The target was a bacterial L-rhamnose 1-epimerase: MKRFGSVVRLRPEKEAEYRQLHAEVWPQVLDRITRSNIRNFTIFLRDGLLFSYLEYVGSDYDADMEAIAQDPHTREWWALTDLCQERMATSPDSQWAPMEQVFHHD

The starting binder was a nanobody: QLQLVESGGGLVQPGGSLRLSCEASGFTFSSNVMGWYRQAPGKQRELVAFILTGGTARYADSVKGRFTISRDNAKNTVYLQMNSLRPEDTAIYYCAKKELGWPGPLPGSRDYWGKGTPVTVSS

In silico complex, binder last:
Amino acid sequence: MKRFGSVVRLRPEKEAEYRQLHAEVWPQVLDRITRSNIRNFTIFLRDGLLFSYLEYVGSDYDADMEAIAQDPHTREWWALTDLCQERMATSPDSQWAPMEQVFHHD
Amino acid sequence: QLQLVESGGGLVQPGGSLRLSCEASGFTFSSNVMGWYRQAPGKQRELVAFILTGGTARYADSVKGRFTISRDNAKNTVYLQMNSLRPEDTAIYYCAKKELGWPGPLPGSRDYWGKGTPVTVSS
């Protein structure tokens, strides 16, 4: 099992749109996430920051992530949500800035 | 090898128009979201517009109604038609292959940028 945390800024003028999108995520996007062995995909919002957490429970990470990267519904969905976000100044080459895991307890 | 080549920048008076082009190679163009970013001196790079694989476009608020993004999948080319240009539109404009903004590592998942084409709007 692998655990990933990431952070990005939410544009304040896009908060309503971001919340509305996530109230009814497209079924095809949810299906791709599940089929790629992602579990407990959660996004938190505080002080203009979005924090994501997800778990990978599969056996072939590269294959499962390639399926995500090539899925047309997922590409369309993420383009819409990326518009609502502002990249962290410290991580300009990635949409979500990766976070270091500093603690875990089962 | 993945390449993005922008063209069409230049000097234009306020209220004028320019059409930017970006020719892409080294990836399956029709399966990718394409975008335009810009960077003015002393500012961070910002998203201007992007176009989905099906042709749906989205725009930053500052350019809505003035700019139009389009794509020609047969020519592997994305365009930005810029009308009613203002001095604040002065920037280097970058074509981008917009990667999926997945919040975890993806194989090869990085935005790829062209070299940019400068646009100057001044009297």

The modelled site had two parts. The nanobody's CDR2 lay against a target helix bearing E76, A79, L80 and L83, while CDR3 reached in among target residues F41, L54, W78 and W96. Numbering is sequential along each chain and follows no antibody scheme. All structures and binding effects here were computed, and none was measured.

The first mutant was A57T/K98R/G104P. Binder A57 had made no steady contact, K98 had formed a salt bridge with target D82, and G104 had grazed target S6 and Y61. The combined effect was to reduce predicted binding. No reliable pose emerged, and no single mutation could be blamed. The starting nanobody remained the working design.

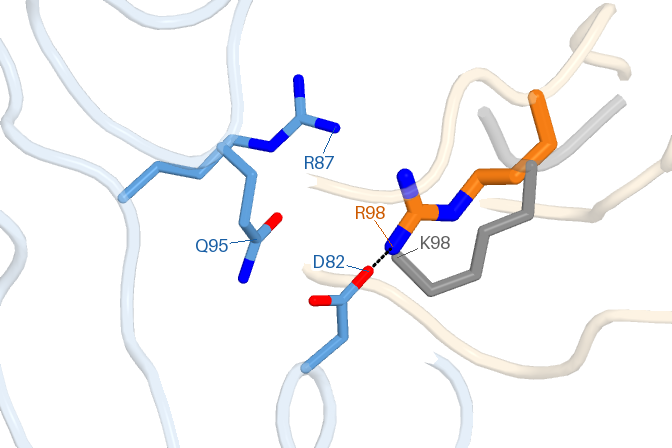
K98R beside target D82, R87 and Q95, with the old side chain gray, the new one orange and target residues blue. Only one of the repeated predictions is pictured each time, with dashes for its possible hydrogen bonds; some don't hold up in repeat predictions, and the text doesn't count them.

L52Y replaced a CDR2 leucine that rested against target E76. Taken on its own, it was predicted to disfavor binding strongly. The complex could not be modelled with confidence; the ring may have been too bulky beside the helix.

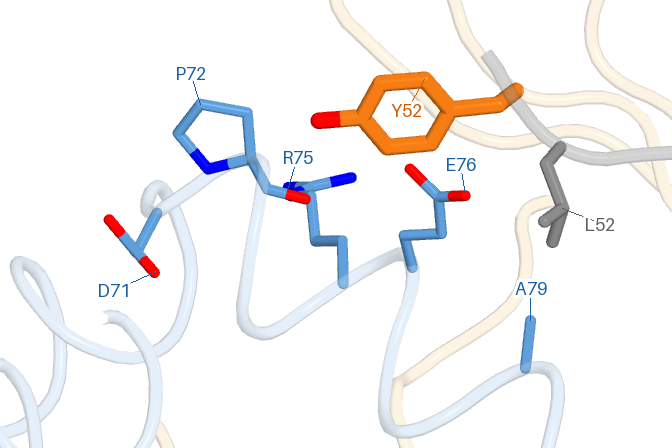
L52Y near target R75, E76 and A79.

In S31V/G104Y/P107W, CDR1 residue S31 had brushed target R75, G104 had lain near target S6 and Y61, and P107 had contacted target D62 and M65. Versus the working design, predicted binding was far worse. No dependable pose was found, although crowding by two new aromatic groups in CDR3 was plausible.

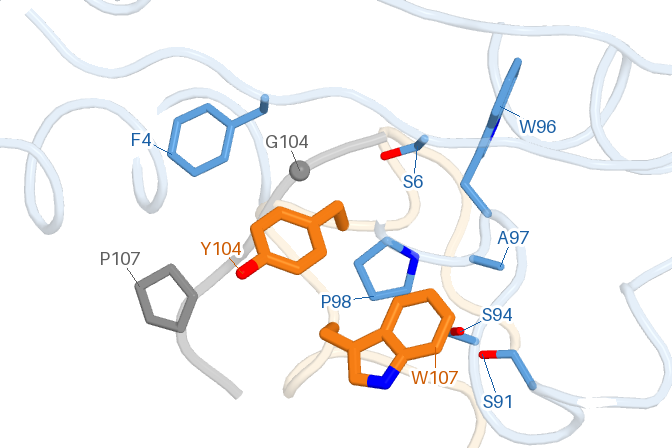
P107W and G104Y laid onto the earlier design's pose, with target residues including F4, S6 and W96.

T53S/R58Y/W102Q altered both parts of the interface. T53 had hydrogen-bonded to target E76, R58 had covered target L80 and L83, and W102 had nestled among target I33, I38, F41, L54, I68 and W78. This mutant was expected to bind more tightly and became the working design. S53 only skimmed target R75, Y58 extended its packing to target A79, and Q102 retained only target W78. Binder R110 and D111 also engaged target D93. Tyrosine may have suited the nonpolar helix face, but the contributions could not be separated.

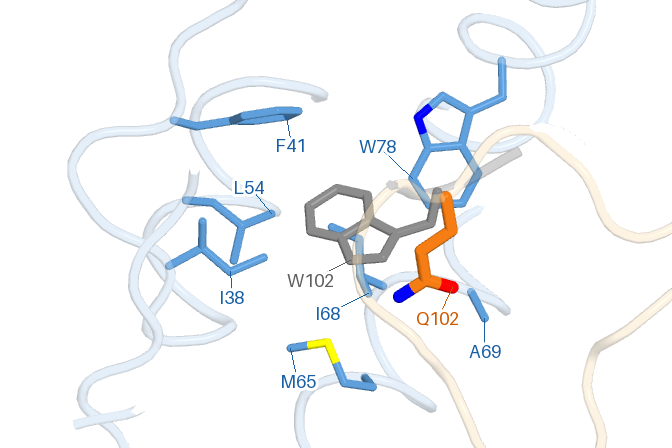
W102Q among target residues including F41, L54, I68 and W78.

K98A removed a lysine that paired with target D82 and hydrogen-bonded to target Q95, close to the like charge of target R87. It sharply reduced predicted binding. No pose was convincing, but the lysine's polar bonds had probably outweighed any repulsion.

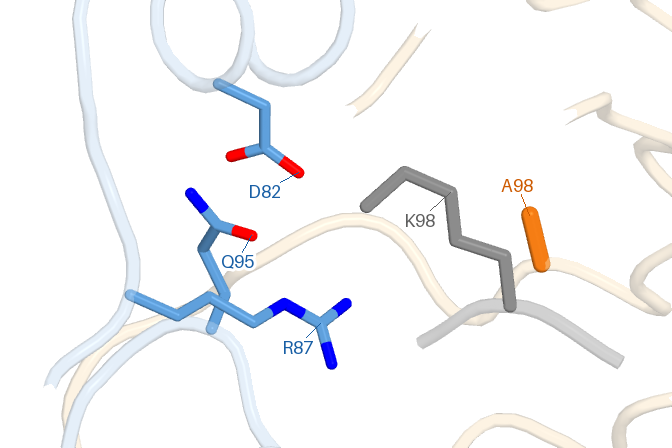
K98A with target D82, R87 and Q95.

E99T changed a CDR3 glutamate that had only marginal contact with target D82 and R87. Alone, it was predicted to favor binding greatly, and it was carried forward. Threonine touched the same residues just as lightly, so contacts did not explain the gain. Removing a negative charge near target D82 and D93 may have helped.

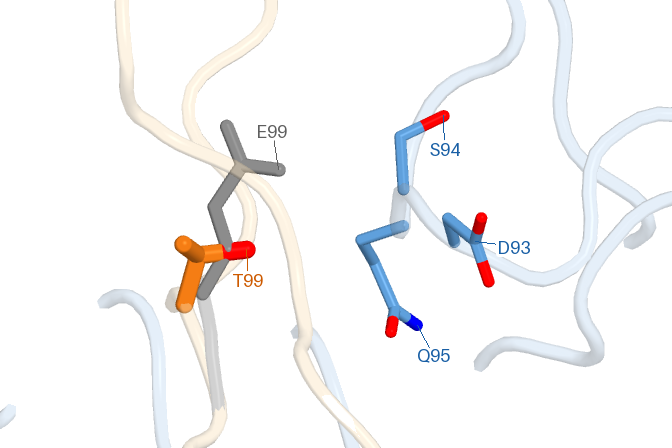
E99T near target D93, S94 and Q95.

D111E lengthened a CDR3 aspartate that formed a salt bridge with target R87 and met target D93 through packing and a backbone hydrogen bond. Against the working design, computed binding was worse. The bridge survived, but target D93 lost its bonds to binder residues 110, 111 and 113 while gaining one to framework R45. The extra methylene probably displaced this network.

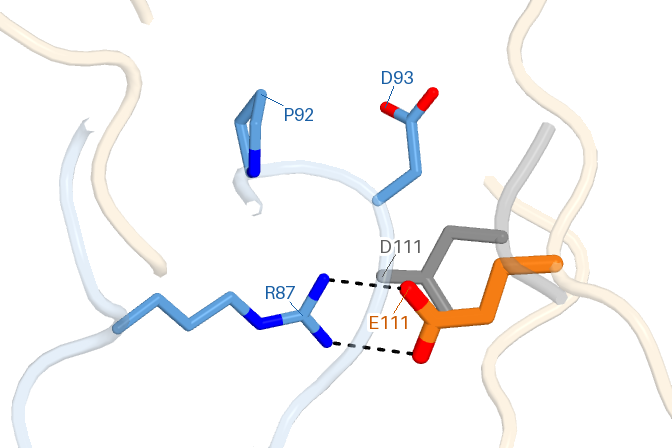
D111E with target R87, P92 and D93.

L100I exchanged a CDR3 leucine, which lay against target R75 and W78, for its isomer. The mutant was expected to bind more weakly. Isoleucine touched target W78 and A79, and the backbone bonds from binder G101 to target W96 and from binder P103 to target S6 disappeared. Branching nearer the backbone may have shifted the loop.

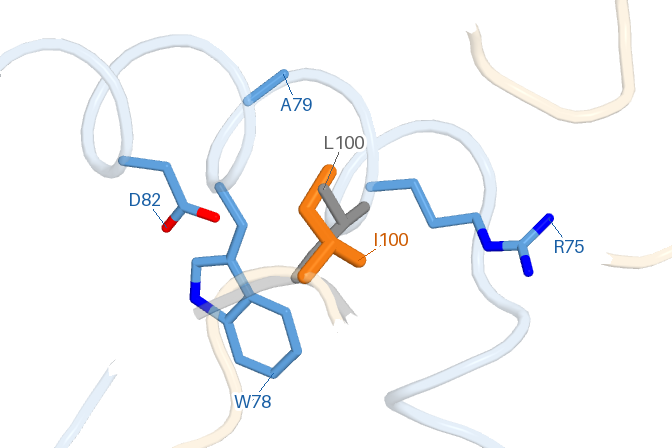
L100I beside target R75, W78, A79 and D82.

In L52R/G101N/P105R, L52 had contacted target E76, the G101 backbone had bonded to target D82 and W96, and P105 had engaged target F4 and Y61. Together the mutations cut predicted binding severely. With no trustworthy pose, the cause remained unresolved.

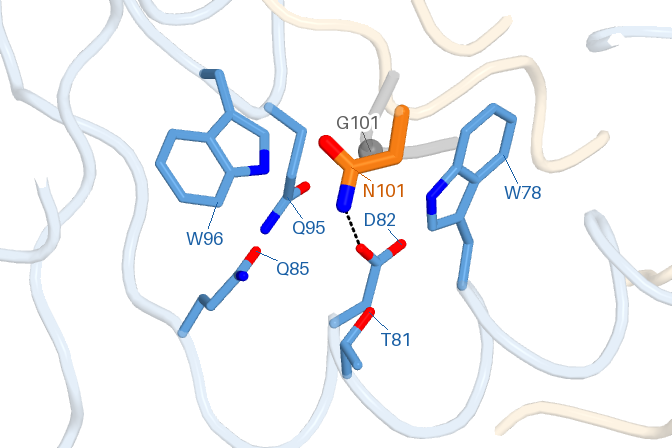
G101N among target residues including W78, D82 and W96.

S53Y enlarged a CDR2 serine that scarcely reached target R75. By itself, it was computed to disfavor binding heavily. Tyrosine leaned on target R75 and hydrogen-bonded to the backbone of target A69, but binder P103 lost its bond to target S6. The added contacts may have come at the expense of CDR3 seating.

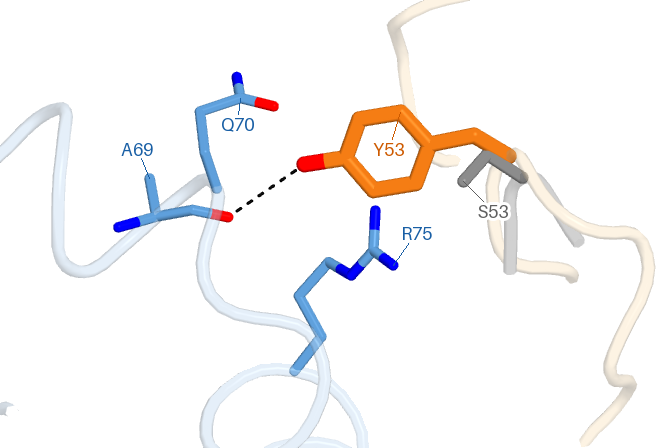
S53Y with target A69, Q70 and R75.

G101L added a side chain to the glycine whose backbone bonded to target D82 and W96. Relative to the working design, predicted binding was far worse. No clear pose emerged; close backbone approach here probably left no room for leucine.

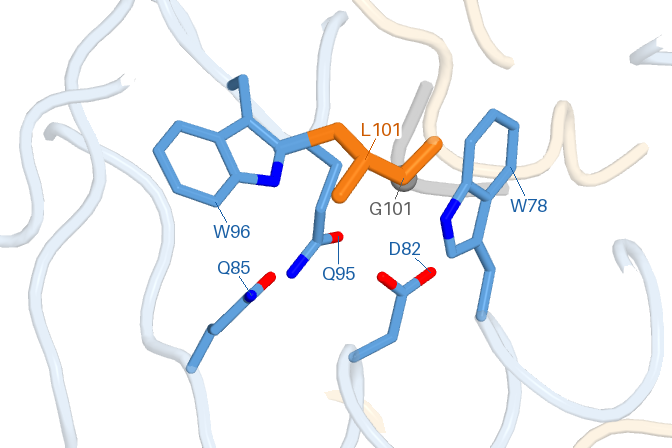
G101L near target W78, D82 and W96.

G104A added a methyl group where glycine had lightly touched target L54 and Y61. The mutant was expected to bind more tightly and became the working design. Alanine packed against target L54, apparently filling a small nonpolar gap. Proline and tyrosine may have been too rigid or too large here, though neither was tested alone.

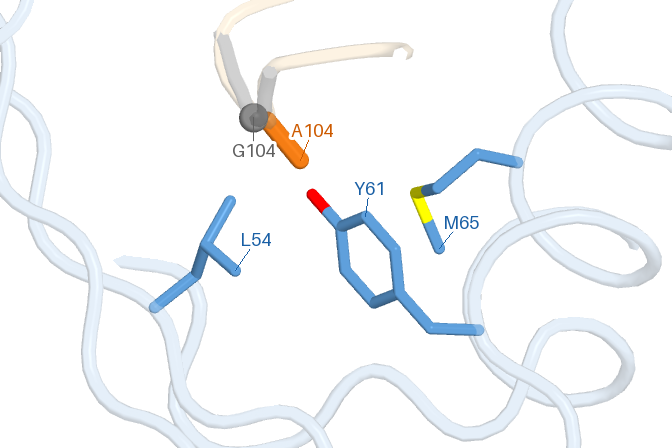
G104A beside target L54, Y61 and M65.

L106Y replaced a CDR3 leucine lying across target M65 and E66. It left predicted binding essentially as it was and was not retained. Tyrosine kept both contacts, reached target Y61 and hydrogen-bonded to target E66. The cost of stripping water from the polar groups may have offset these additions.

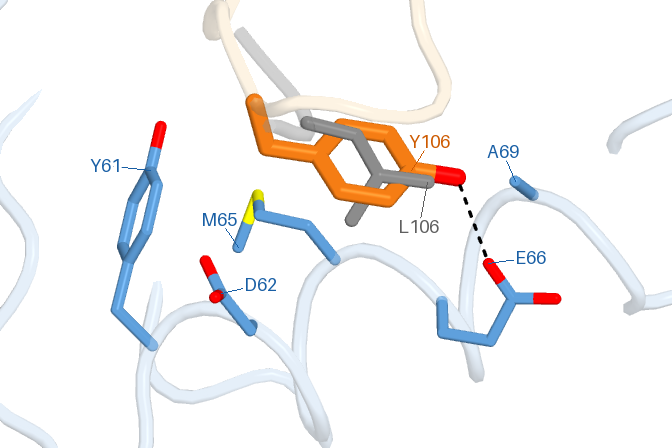
L106Y near target Y61, M65 and E66.

L100H put a polar ring in place of the leucine contacting target R75 and W78. In isolation, it was predicted to disfavor binding strongly. Histidine kept only target W78, and despite new contacts elsewhere, binder G101 lost its backbone bonds to target W78 and D82. This again suggested a displaced loop.

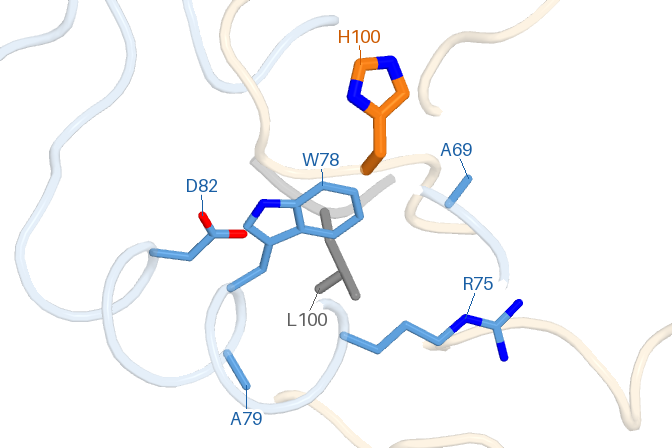
L100H near target R75, W78 and D82.

K98I substituted a nonpolar side chain for the lysine paired with target D82. Versus the working design, modelled binding was worse. Isoleucine merely grazed target R87, and the salt bridge was lost, as was that between binder R110 and target D93. As with alanine, the missing charge was the likely cause.

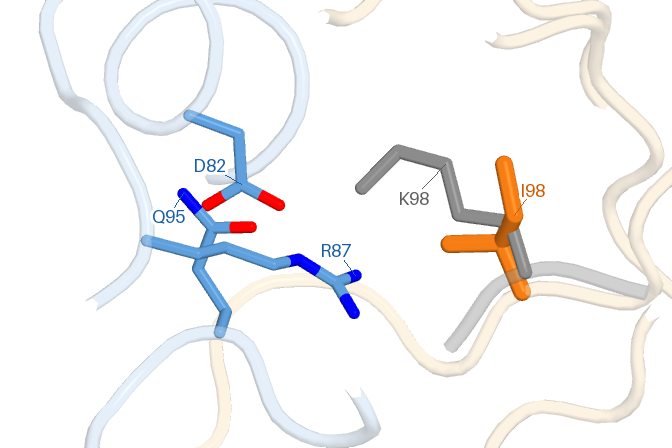
K98I with target D82, R87 and Q95.

L100F introduced a phenyl ring where leucine met target R75 and W78. This mutant was expected to bind far more weakly than the working design. Phenylalanine preserved both contacts and added target A79, so the contacts offered no explanation. Alongside isoleucine and histidine, it suggested that leucine's particular shape mattered.

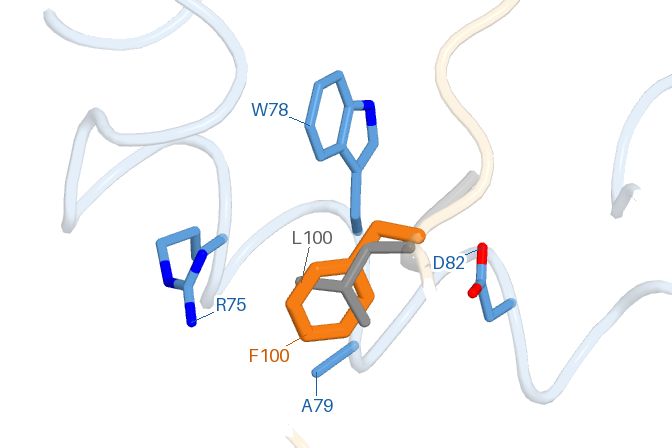
L100F beside target R75, W78, A79 and D82.

The best design overall carried T53S/R58Y/E99T/W102Q/G104A. It had a confidently modelled interface and was predicted to bind far better than the starting nanobody.

Its sequence was: QLQLVESGGGLVQPGGSLRLSCEASGFTFSSNVMGWYRQAPGKQRELVAFILSGGTAYYADSVKGRFTISRDNAKNTVYLQMNSLRPEDTAIYYCAKKTLGQPAPLPGSRDYWGKGTPVTVSS

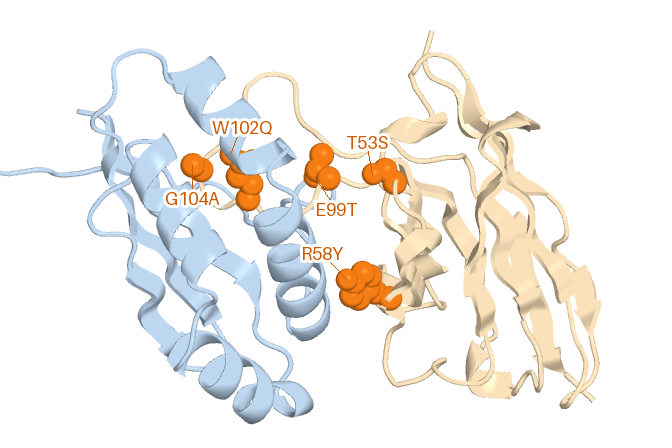
The final complex, with the target pale blue, the binder pale orange and side chains that differ from the start as orange spheres.

For this target, the predictions favored a closely fitted CDR3. That meant leucine at binder position 100 against target R75 and W78, glycine at 101 for backbone bonds to target W78, D82 and W96, and alanine at 104 against target L54. Binder P103 and P105 supplied packing against the target's aromatic residues. Around this core, the preferred residues were lysine at 98 for target D82, neutral threonine at 99, and aspartate at 111 for target R87, with binder R110 pairing with target D93. In CDR2, aromatic F50 and Y58 covered the helix face around target A79 and L83, although Y58, S53 and Q102 were supported only as a set.

The predictions disfavored tyrosine at binder positions 52 and 53, loss of charge at 98, reshaping at 100, bulk at 101 and a longer acid at 111, while 106 accepted leucine or tyrosine. Preserving the loop's backbone hydrogen bonds and flanking salt bridges appeared to matter more than adding contacts.